Designing a minibinder for an AlpA family regulator

A tyrosine sits on a helix at the heart of this binding site, with small alanines and a serine for neighbors and several arginines farther out. It belongs to an AlpA family transcriptional regulator from Chromatiaceae, our target, and the binder is a helical protein of 86 residues. All structures and binding effects here are predicted by computer, and none is measured.

Target sequence: MPTCVLRLRTVLERTGYSRSGLYARIAAGLLPRPIALGARAAAWPEHDIDAVLAAMIRGATDDELRSLVSDIHARRSNFGLGANPRALATTNVSAAQETPARLRTG

Starting binder: SKKKEKKRKKLIKIVKKLIRFLKERVESENVKTALDLAEEEADEAEPRDIMEFLKFVVKNSLPPKFKKEAEKYIEAFEAIDALEDD

Predicted starting complex, target first:
């Protein structure tokens, strides 16, 4: 599947939260933090939002949601990496440029 | 409409000041990130929507020794917000 990122307006539309509600859920660890695409360019991987929504539909508790969100954040370090993670470092540009190139697959 | 825009800009300034005050004093990375996001969107959002979130942060995430100072920002916001009701 193609990787897609969602900006704040789209996340609000898909989740149905108000801005204050969305910020409160991020603060509480019930929704993942955005990735930074650059200055003032916060975005969420679509599959991260989809996973949280699916868990909520299944009736996950707040503790289960916090665990899921923690797992989402932990997995971002290795997202899409192949056998040579270091080869990807030179292709990163924005918030990913200082992190390991694990934000992109080769 | 001009009065409303001037009022809005004053309210946004207070919101941003409170955000910066909170970011220096809260411990949770999730809370800091949510505050950053709120700051980025403050110019486009309704100031009352942002302030609702900031009150939540003051209540639930700010160490008690800082709450009195944070409330000064909230009081200033509410005083300006109330002017049109007169």
């Amino acid at each position: 599947m193609p990787t897609c990122v969602l900006r704040l307006r789209t996340v609000l539309e898909r989740t149905g939260y108000s801005r204050s509600g969305l910020y409160a859920r991020i603060a509480a660890g019930l929704l993942p933090r955005p990735i930074a695409l650059g200055a003032r360019a916060a975005a969420w991987p679509e599959h991260d939002i989809d996973a949280v929504l699916a868990a909520m539909i299944r009736g996950a508790t707040d503790d289960e949601l916090r665990s899921l969100v923690s797992d989402i954040h932990a997995r971002r370090s290795n997202f899409g990496l192949g056998a040579n993670p270091r080869a990807l470092a030179t292709t990163n540009v924005s918030a990913a440029q200082e992190t390991p190139a694990r934000l992109r697959t080769g | 409409s001009k009065k409303k825009e001037k009022k809005r800009k004053k309210l946004i300034k207070i919101v941003k000041k409170l955000i910066r005050f909170l970011k220096e004093r809260v411990e949770s990375e999730n809370v800091k990130t949510a505050l950053d996001l709120a700051e980025e969107e403050a110019d486009e959002a309704e100031p009352r929507d942002i302030m609702e979130f900031l009150k939540f942060v003051v209540k639930n995430s700010l160490p008690p020794k800082f709450k009195k100072e944070a409330e000064k920002y909230i009081e200033a916001f509410e005083a300006i917000d109330a002017l049109e009701d007169d």

The binder initially lays its second and third helices against the target's Tyr23 and its surroundings. Each design makes replacements in the parent sequence, meaning the best binder so far, and is compared with it.

1. In p.Thr33Ala/p.Ala38Pro/p.Glu40Leu/p.Glu52Arg, the outgoing residues all touch the target: Thr33 at Arg33 and Pro34, Ala38 at Tyr23, and the glutamates through hydrogen bonds, Glu40 to Arg40 and Glu52 to Ser20. The combination is predicted to be severely damaging, and no reliable pose emerges. Proline is a plausible culprit, since it would disrupt the second helix right beside the tyrosine.

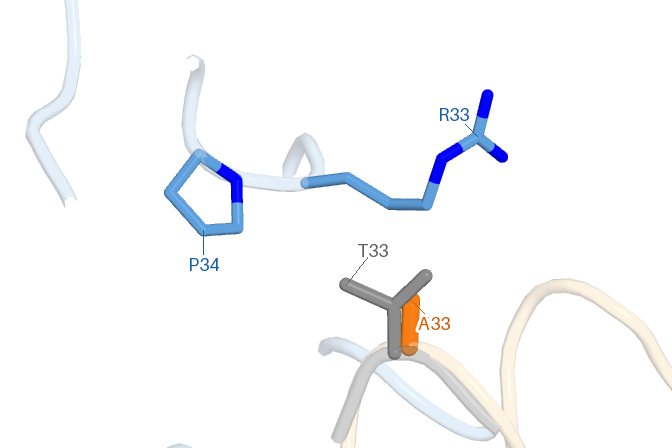
Binder p.Thr33Ala is overlaid on the parent's pose near target Arg33 and Pro34, with the old side chain gray, the new one orange and target residues blue. The close-ups each come from a single predicted structure, whose polar contacts are dashed; the discussion ignores those that don't recur across predictions.

2. Two charges are reversed in p.Glu24Lys/p.Glu52Lys. Binder Glu24 has no lasting target contact, while Glu52 hydrogen-bonds to the target's Ser20. Predicted binding is stronger, and this becomes the parent sequence. Lys24 stays off the interface and Lys52 only grazes the serine, but binder Asp49 now packs against Ser20 and hydrogen-bonds to it, backbone included. Removing a competing carboxylate may let Asp49 take over.

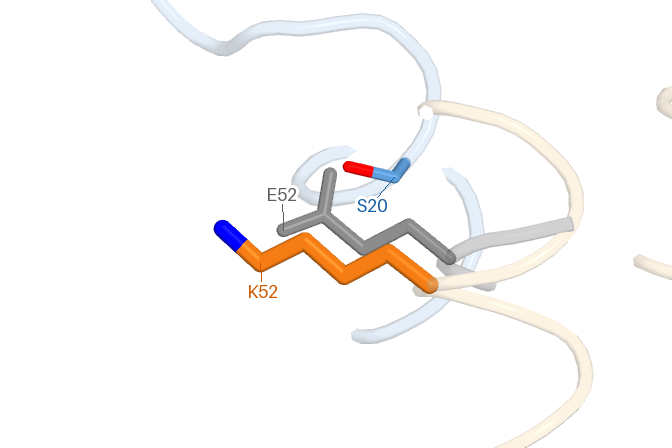
Binder p.Glu52Lys is shown with target Ser20.

3. Next comes p.Ser28Phe/p.Thr33Leu/p.Leu37Tyr/p.Ala38Ile. On the target, Ser28 brushes Ala27, Thr33 meets Arg33 and Pro34, Leu37 rests on Tyr23, Pro34 and Trp44, and Ala38 touches Tyr23. Predicted affinity is much lower, with no dependable placement of the binder. Every new side chain is larger, so together they may hold the helix off the surface.

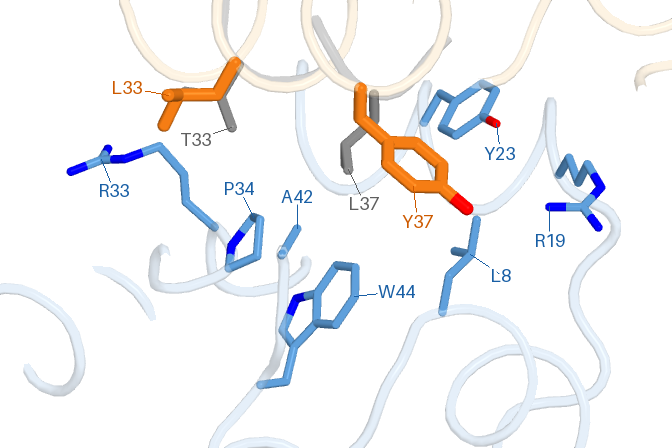
Binder p.Leu37Tyr and p.Thr33Leu are overlaid on the parent's pose by target Tyr23, Arg33, Pro34 and Trp44.

4. Design p.Val31Trp/p.Ala34Ile/p.Glu40Tyr/p.Glu41Asn runs along the second helix. Val31 touches target Ala27, and Ala34 nestles among target Tyr23, Ile26 and Ala27. Glu40 skims the target's Arg40, while Glu41 packs on its Leu8 and forms a salt bridge with its Arg19. The modelled interface deteriorates sharply, leaving the pose unresolved. Crowding at position 34 and loss of the charge pair are both possible causes.

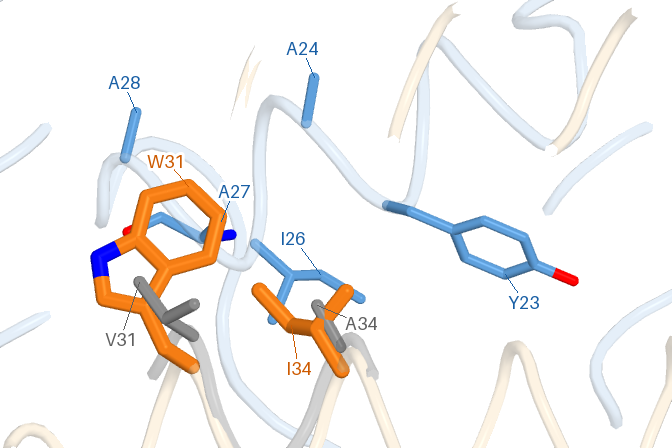
Binder p.Ala34Ile and p.Val31Trp are overlaid on the parent's pose by target Tyr23, Ile26 and Ala27.

5. Of the residues replaced in p.Leu11Gln/p.Glu27Ser/p.Thr33Ala/p.Asp36Ser, only Thr33 steadily touches the target, at Arg33 and Pro34. This design is predicted to bind more tightly, and all four replacements are carried forward. Binder Ala33 keeps only the arginine contact, and the other three stay clear of the target, so contacts do not explain the gain. Evidently alanine at 33, also present in design 1, can be accommodated.

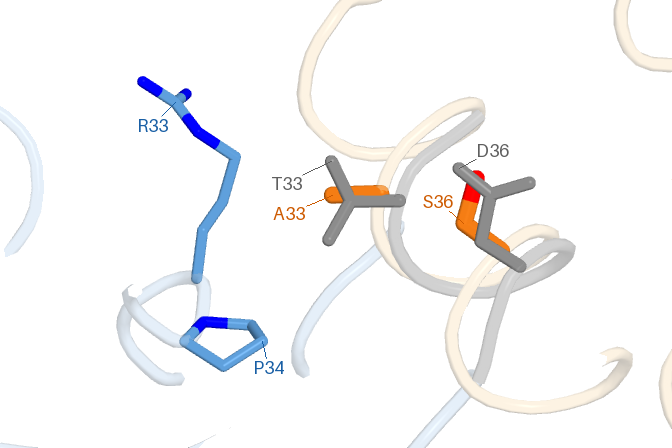
Binder p.Thr33Ala and p.Asp36Ser are shown with target Arg33 and Pro34.

6. The pair p.Val31Leu/p.Ala38Met enlarges two hydrophobic residues: Val31, on target Ala27, and Ala38, on target Tyr23. Predicted binding is far weaker. Both new residues keep the same partners, but binder Asp49 loses its hydrogen bonds and packing with target Ser20. Extra bulk on the second helix may tilt the binder and pull the third helix away.

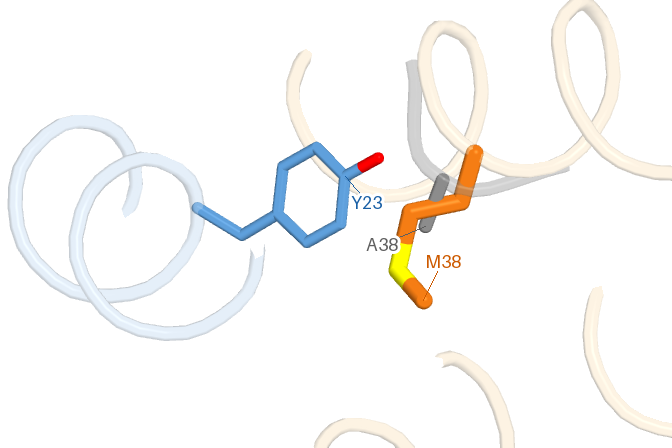
Binder p.Ala38Met is shown with target Tyr23.

7. In the parent of p.Glu29Asp/p.Asn30His/p.Leu37Ile/p.Phe56Trp, Glu29 grazes the target's Arg33, while Asn30 hydrogen-bonds to that arginine and packs on it and Ala27. Leu37 lies on target Tyr23 and Trp44, and Phe56 on target Ala24. The set is predicted to be highly damaging. Asp29 changes little, Ile37 adds target Ile26 and Pro34, and Trp56 adds target Ala27. His30, however, trades the arginine for target Gly29, suggesting that wider packing does not make up for the lost hydrogen bond.

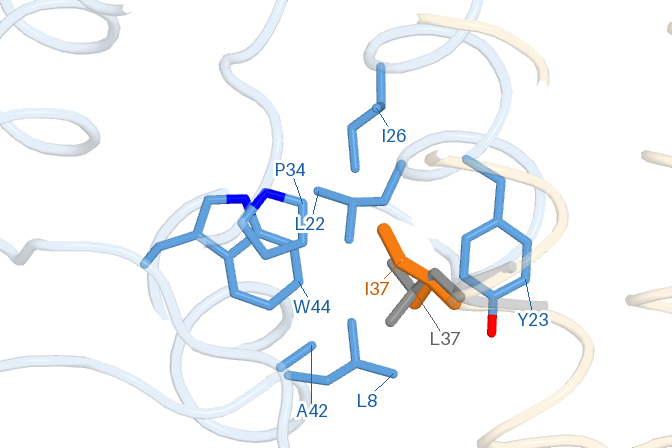
Binder p.Leu37Ile is shown with target Tyr23, Ile26, Pro34 and Trp44.

8. Both interface helices change in p.Ala33Met/p.Leu37Arg/p.Asp49Glu/p.Phe56Ala. The original residues contact the target at Arg33 (Ala33), Tyr23 and Trp44 (Leu37), Ser20 (Asp49) and Ala24 (Phe56). Predicted affinity falls steeply, and the binder finds no convincing pose. An arginine at 37 would push a charge into an aromatic, hydrophobic patch, probably a costly move, though the other replacements may contribute.

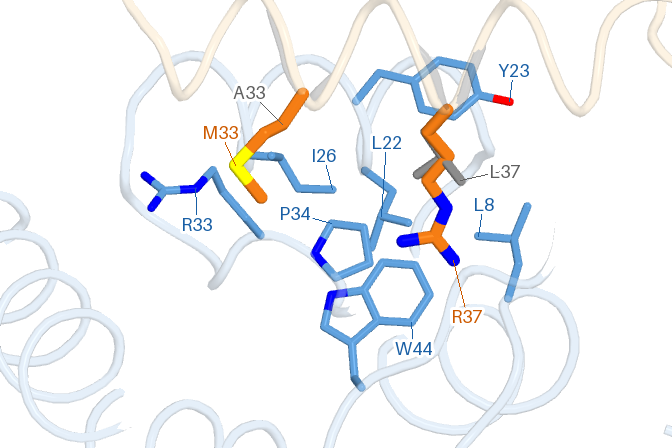
Binder p.Leu37Arg and p.Ala33Met are overlaid on the parent's pose by target Tyr23, Arg33, Pro34 and Trp44.

9. With p.Asn30Gln/p.Glu41Leu, attention moves to two polar contacts: Asn30's hydrogen bond to target Arg33, and Glu41's salt bridge to target Arg19, beside Leu8. The design is predicted to bind much more weakly, and its position on the target is uncertain. Glutamine keeps the amide but may overshoot its partner, while leucine cannot pair with a charge. Either could be responsible.

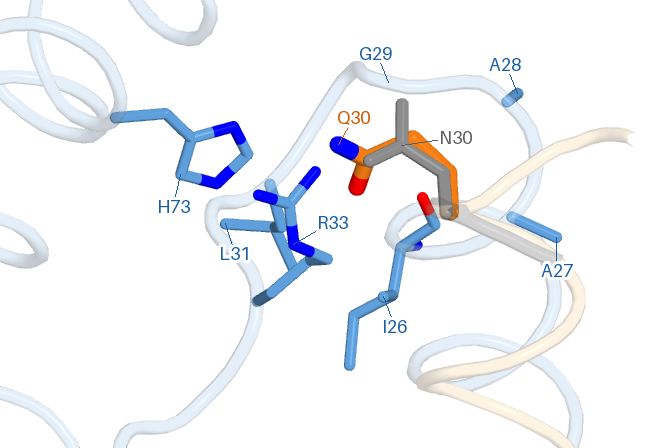
Binder p.Asn30Gln is overlaid on the parent's pose near target Ala27, Gly29 and Arg33.

10. Design p.Val31Ile/p.Ala38Leu revisits Val31, against the target's Ala27, and Ala38, against its Tyr23. The modelled interface deteriorates greatly. The new residues retain those contacts, yet binder Asp49 lets go of target Ser20, just as in design 6. The repetition suggests that at least one of these positions has no room to spare.

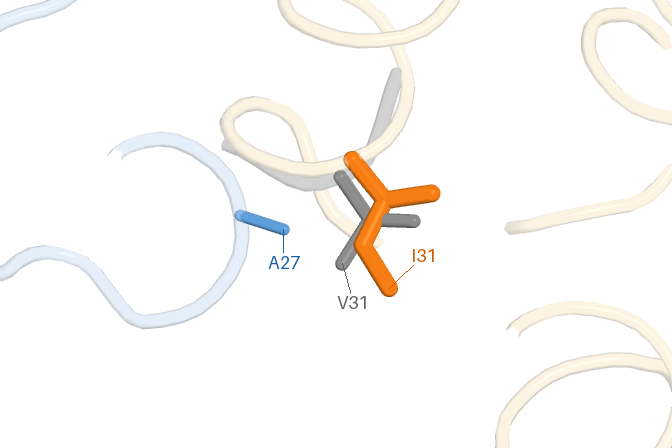
Binder p.Val31Ile is shown with target Ala27.

11. In p.Val31Ala/p.Leu37Tyr/p.Asp49Glu/p.Phe53Met, Val31 starts on target Ala27, Leu37 on target Tyr23 and Trp44, and Asp49 on target Ser20. Phe53 spans the target's Ser20, Tyr23, Ala24 and Ala27. Predicted binding is much weaker, without a trustworthy pose. Losing the broad phenyl ring while lengthening the serine's partner could unseat the third helix, but no single cause can be separated out.

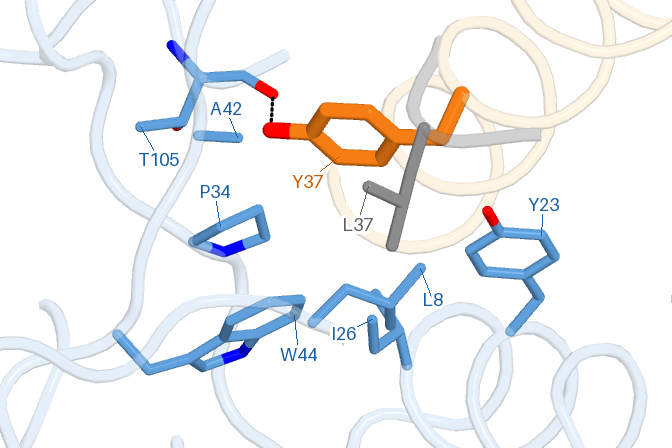
Binder p.Leu37Tyr is shown with target Tyr23, Ile26, Pro34 and Trp44.

12. The replacements p.Asn30Pro/p.Leu37Ile/p.Ala38Leu/p.Glu40Trp affect Asn30's hydrogen bond to target Arg33, the packing of Leu37 and Ala38 around target Tyr23, and Glu40's contact with target Arg40. Together they are predicted to be very damaging, and the complex has no well-defined arrangement. Proline removes the hydrogen-bonding amide, and leucine may again crowd position 38.

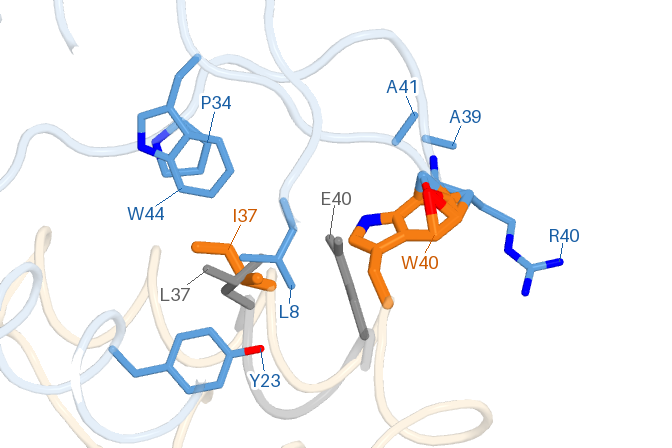
Binder p.Leu37Ile and p.Glu40Trp are shown with target Tyr23, Pro34, Arg40 and Trp44.

13. Design p.Asn30Arg/p.Glu40Ser/p.Glu41Gln/p.Phe53Tyr replaces the partners of three target arginines: Asn30 at Arg33, Glu40 at Arg40 and Glu41 at Arg19. It also adds a hydroxyl to Phe53, which covers the target's tyrosine-bearing helix. Predicted affinity is far lower, and no pose can be relied on. Adding a positive charge and removing two negative ones probably suits this arginine-rich surface poorly.

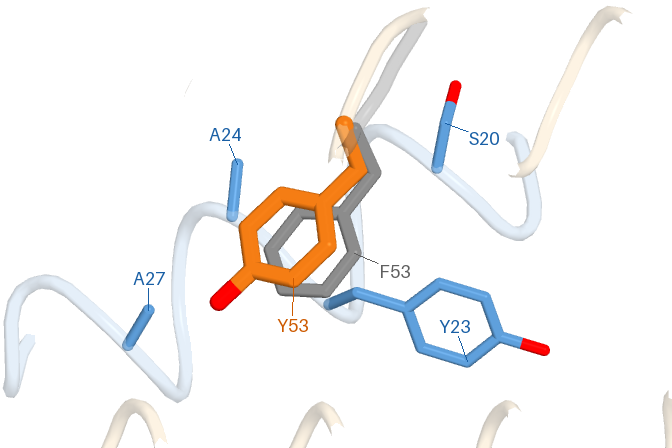
Binder p.Phe53Tyr is overlaid on the parent's pose by target Ser20, Tyr23, Ala24 and Ala27.

14. In p.Lys3Leu/p.Glu40Leu/p.Ala42Ile/p.Phe56Met, binder Lys3 and Ala42 have no steady target partners, Glu40 leans on target Arg40, and Phe56 on target Ala24. The modelled interface improves, making this the parent sequence. Leu40 reaches across the target's Arg40, Ala41 and Ala42, Met56 keeps target Ala24, and binder Ile50 joins the packing on target Tyr23. Leu3 and Ile42 remain off the interface. Leucine plausibly suits the loop's alanines and the arginine's hydrocarbon stem, although it shares the credit, and it does not rescue design 1.

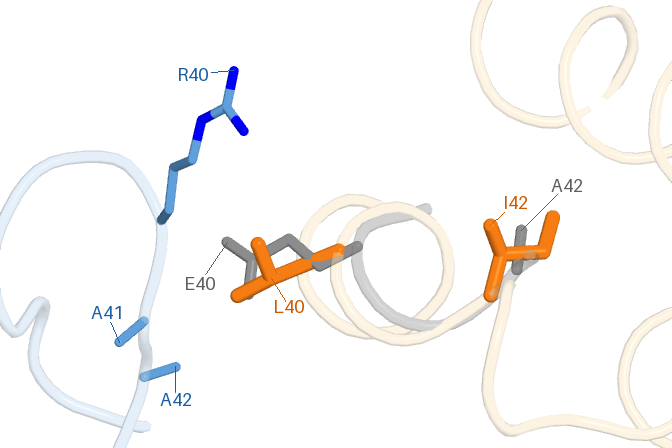
Binder p.Glu40Leu and p.Ala42Ile are shown with target Arg40, Ala41 and Ala42.

15. Aromatic rings feature throughout p.Asn30His/p.Leu37Phe/p.Leu40Phe/p.Phe53Trp. On the target, Asn30 hydrogen-bonds to Arg33, Leu37 touches Tyr23 and Trp44, Leu40 covers the Arg40 loop, and Phe53 meets Ser20, Tyr23 and Ala24. The design is predicted to bind far more weakly. Phe37 adds the target's Leu8, Pro34 and Ala42, Trp53 adds its Ala27, and Phe40 keeps the same partners. However, His30 abandons target Arg33, binder Ala34 leaves target Tyr23, and binder Asp49 loses its hydrogen bonds to target Ser20. The larger rings may be propping the proteins apart.

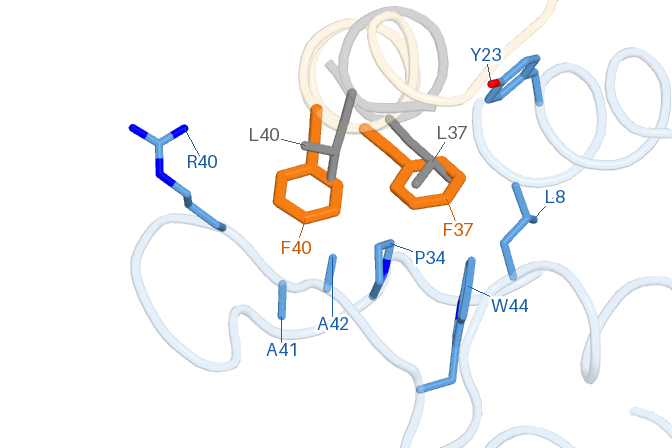
Binder p.Leu37Phe and p.Leu40Phe are shown with target Leu8, Tyr23, Pro34, Arg40, Ala41, Ala42 and Trp44.

16. The pair p.Val31Trp/p.Lys52Ser alters Val31, which touches target Ala27, and Lys52, which just brushes target Ser20. Predicted binding is much weaker. The new residues make the same contacts as the old, leaving the drop unexplained, although poor room for bulk at 31 would fit the earlier designs.

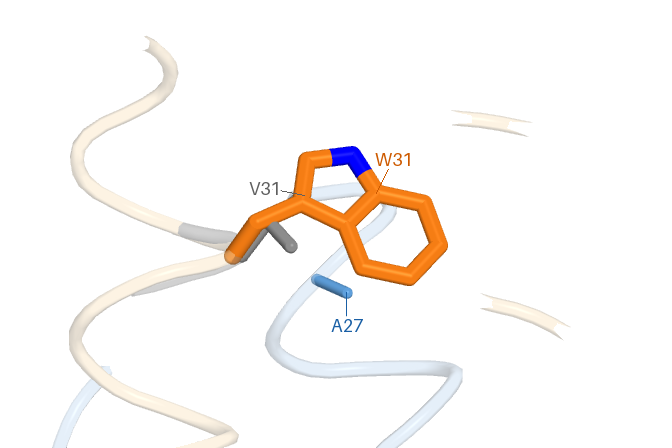
Binder p.Val31Trp is shown with target Ala27.

The best binder overall is design 14, which also carries the replacements from designs 2 and 5. It is predicted to bind far more tightly than the starting sequence, and its interface is modelled with confidence.

Final binder: SKLKEKKRKKQIKIVKKLIRFLKKRVSSENVKAALSLAELEIDEAEPRDIMKFLKMVVKNSLPPKFKKEAEKYIEAFEAIDALEDD

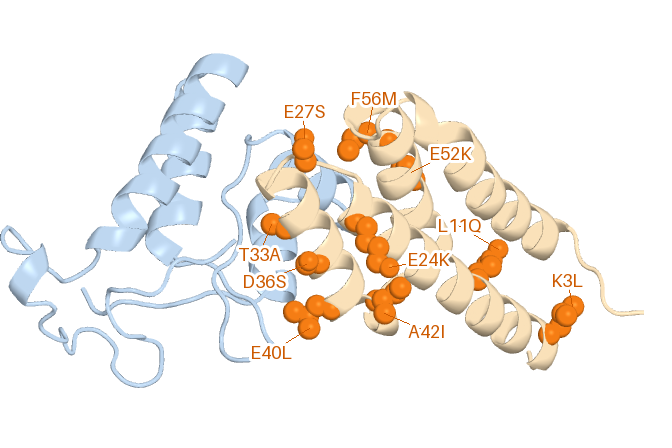
The final complex has the target in pale blue and the binder in pale orange, with side chains that differ from the start as orange spheres.

The predictions favor a close hydrophobic fit around the target's Tyr23. The binder supplies small alanines at 34 and 38, Leu37 reaching to target Trp44, and Ile50 and Phe53 from the third helix. Modest nonpolar side chains complete the surface, with binder Val31, Ala33, Leu40 and Met56 on target Ala27, Arg33, the Arg40 loop and Ala24, respectively.

Short polar side chains are favored at the edges: binder Asn30 for target Arg33 and binder Asp49 for target Ser20, with lysine rather than a competing acid at 52. Binder Glu41 is also worth keeping, although the final model shows only its packing on target Leu8, without the earlier salt bridge.

Because the replacements come in groups, these preferences are inferences. The predictions argue against proline in the second helix, extra bulk at binder positions 31, 34 and 38, aromatic or charged residues at 37, and any added packing that costs the hydrogen bonds to the target's Ser20 or Arg33.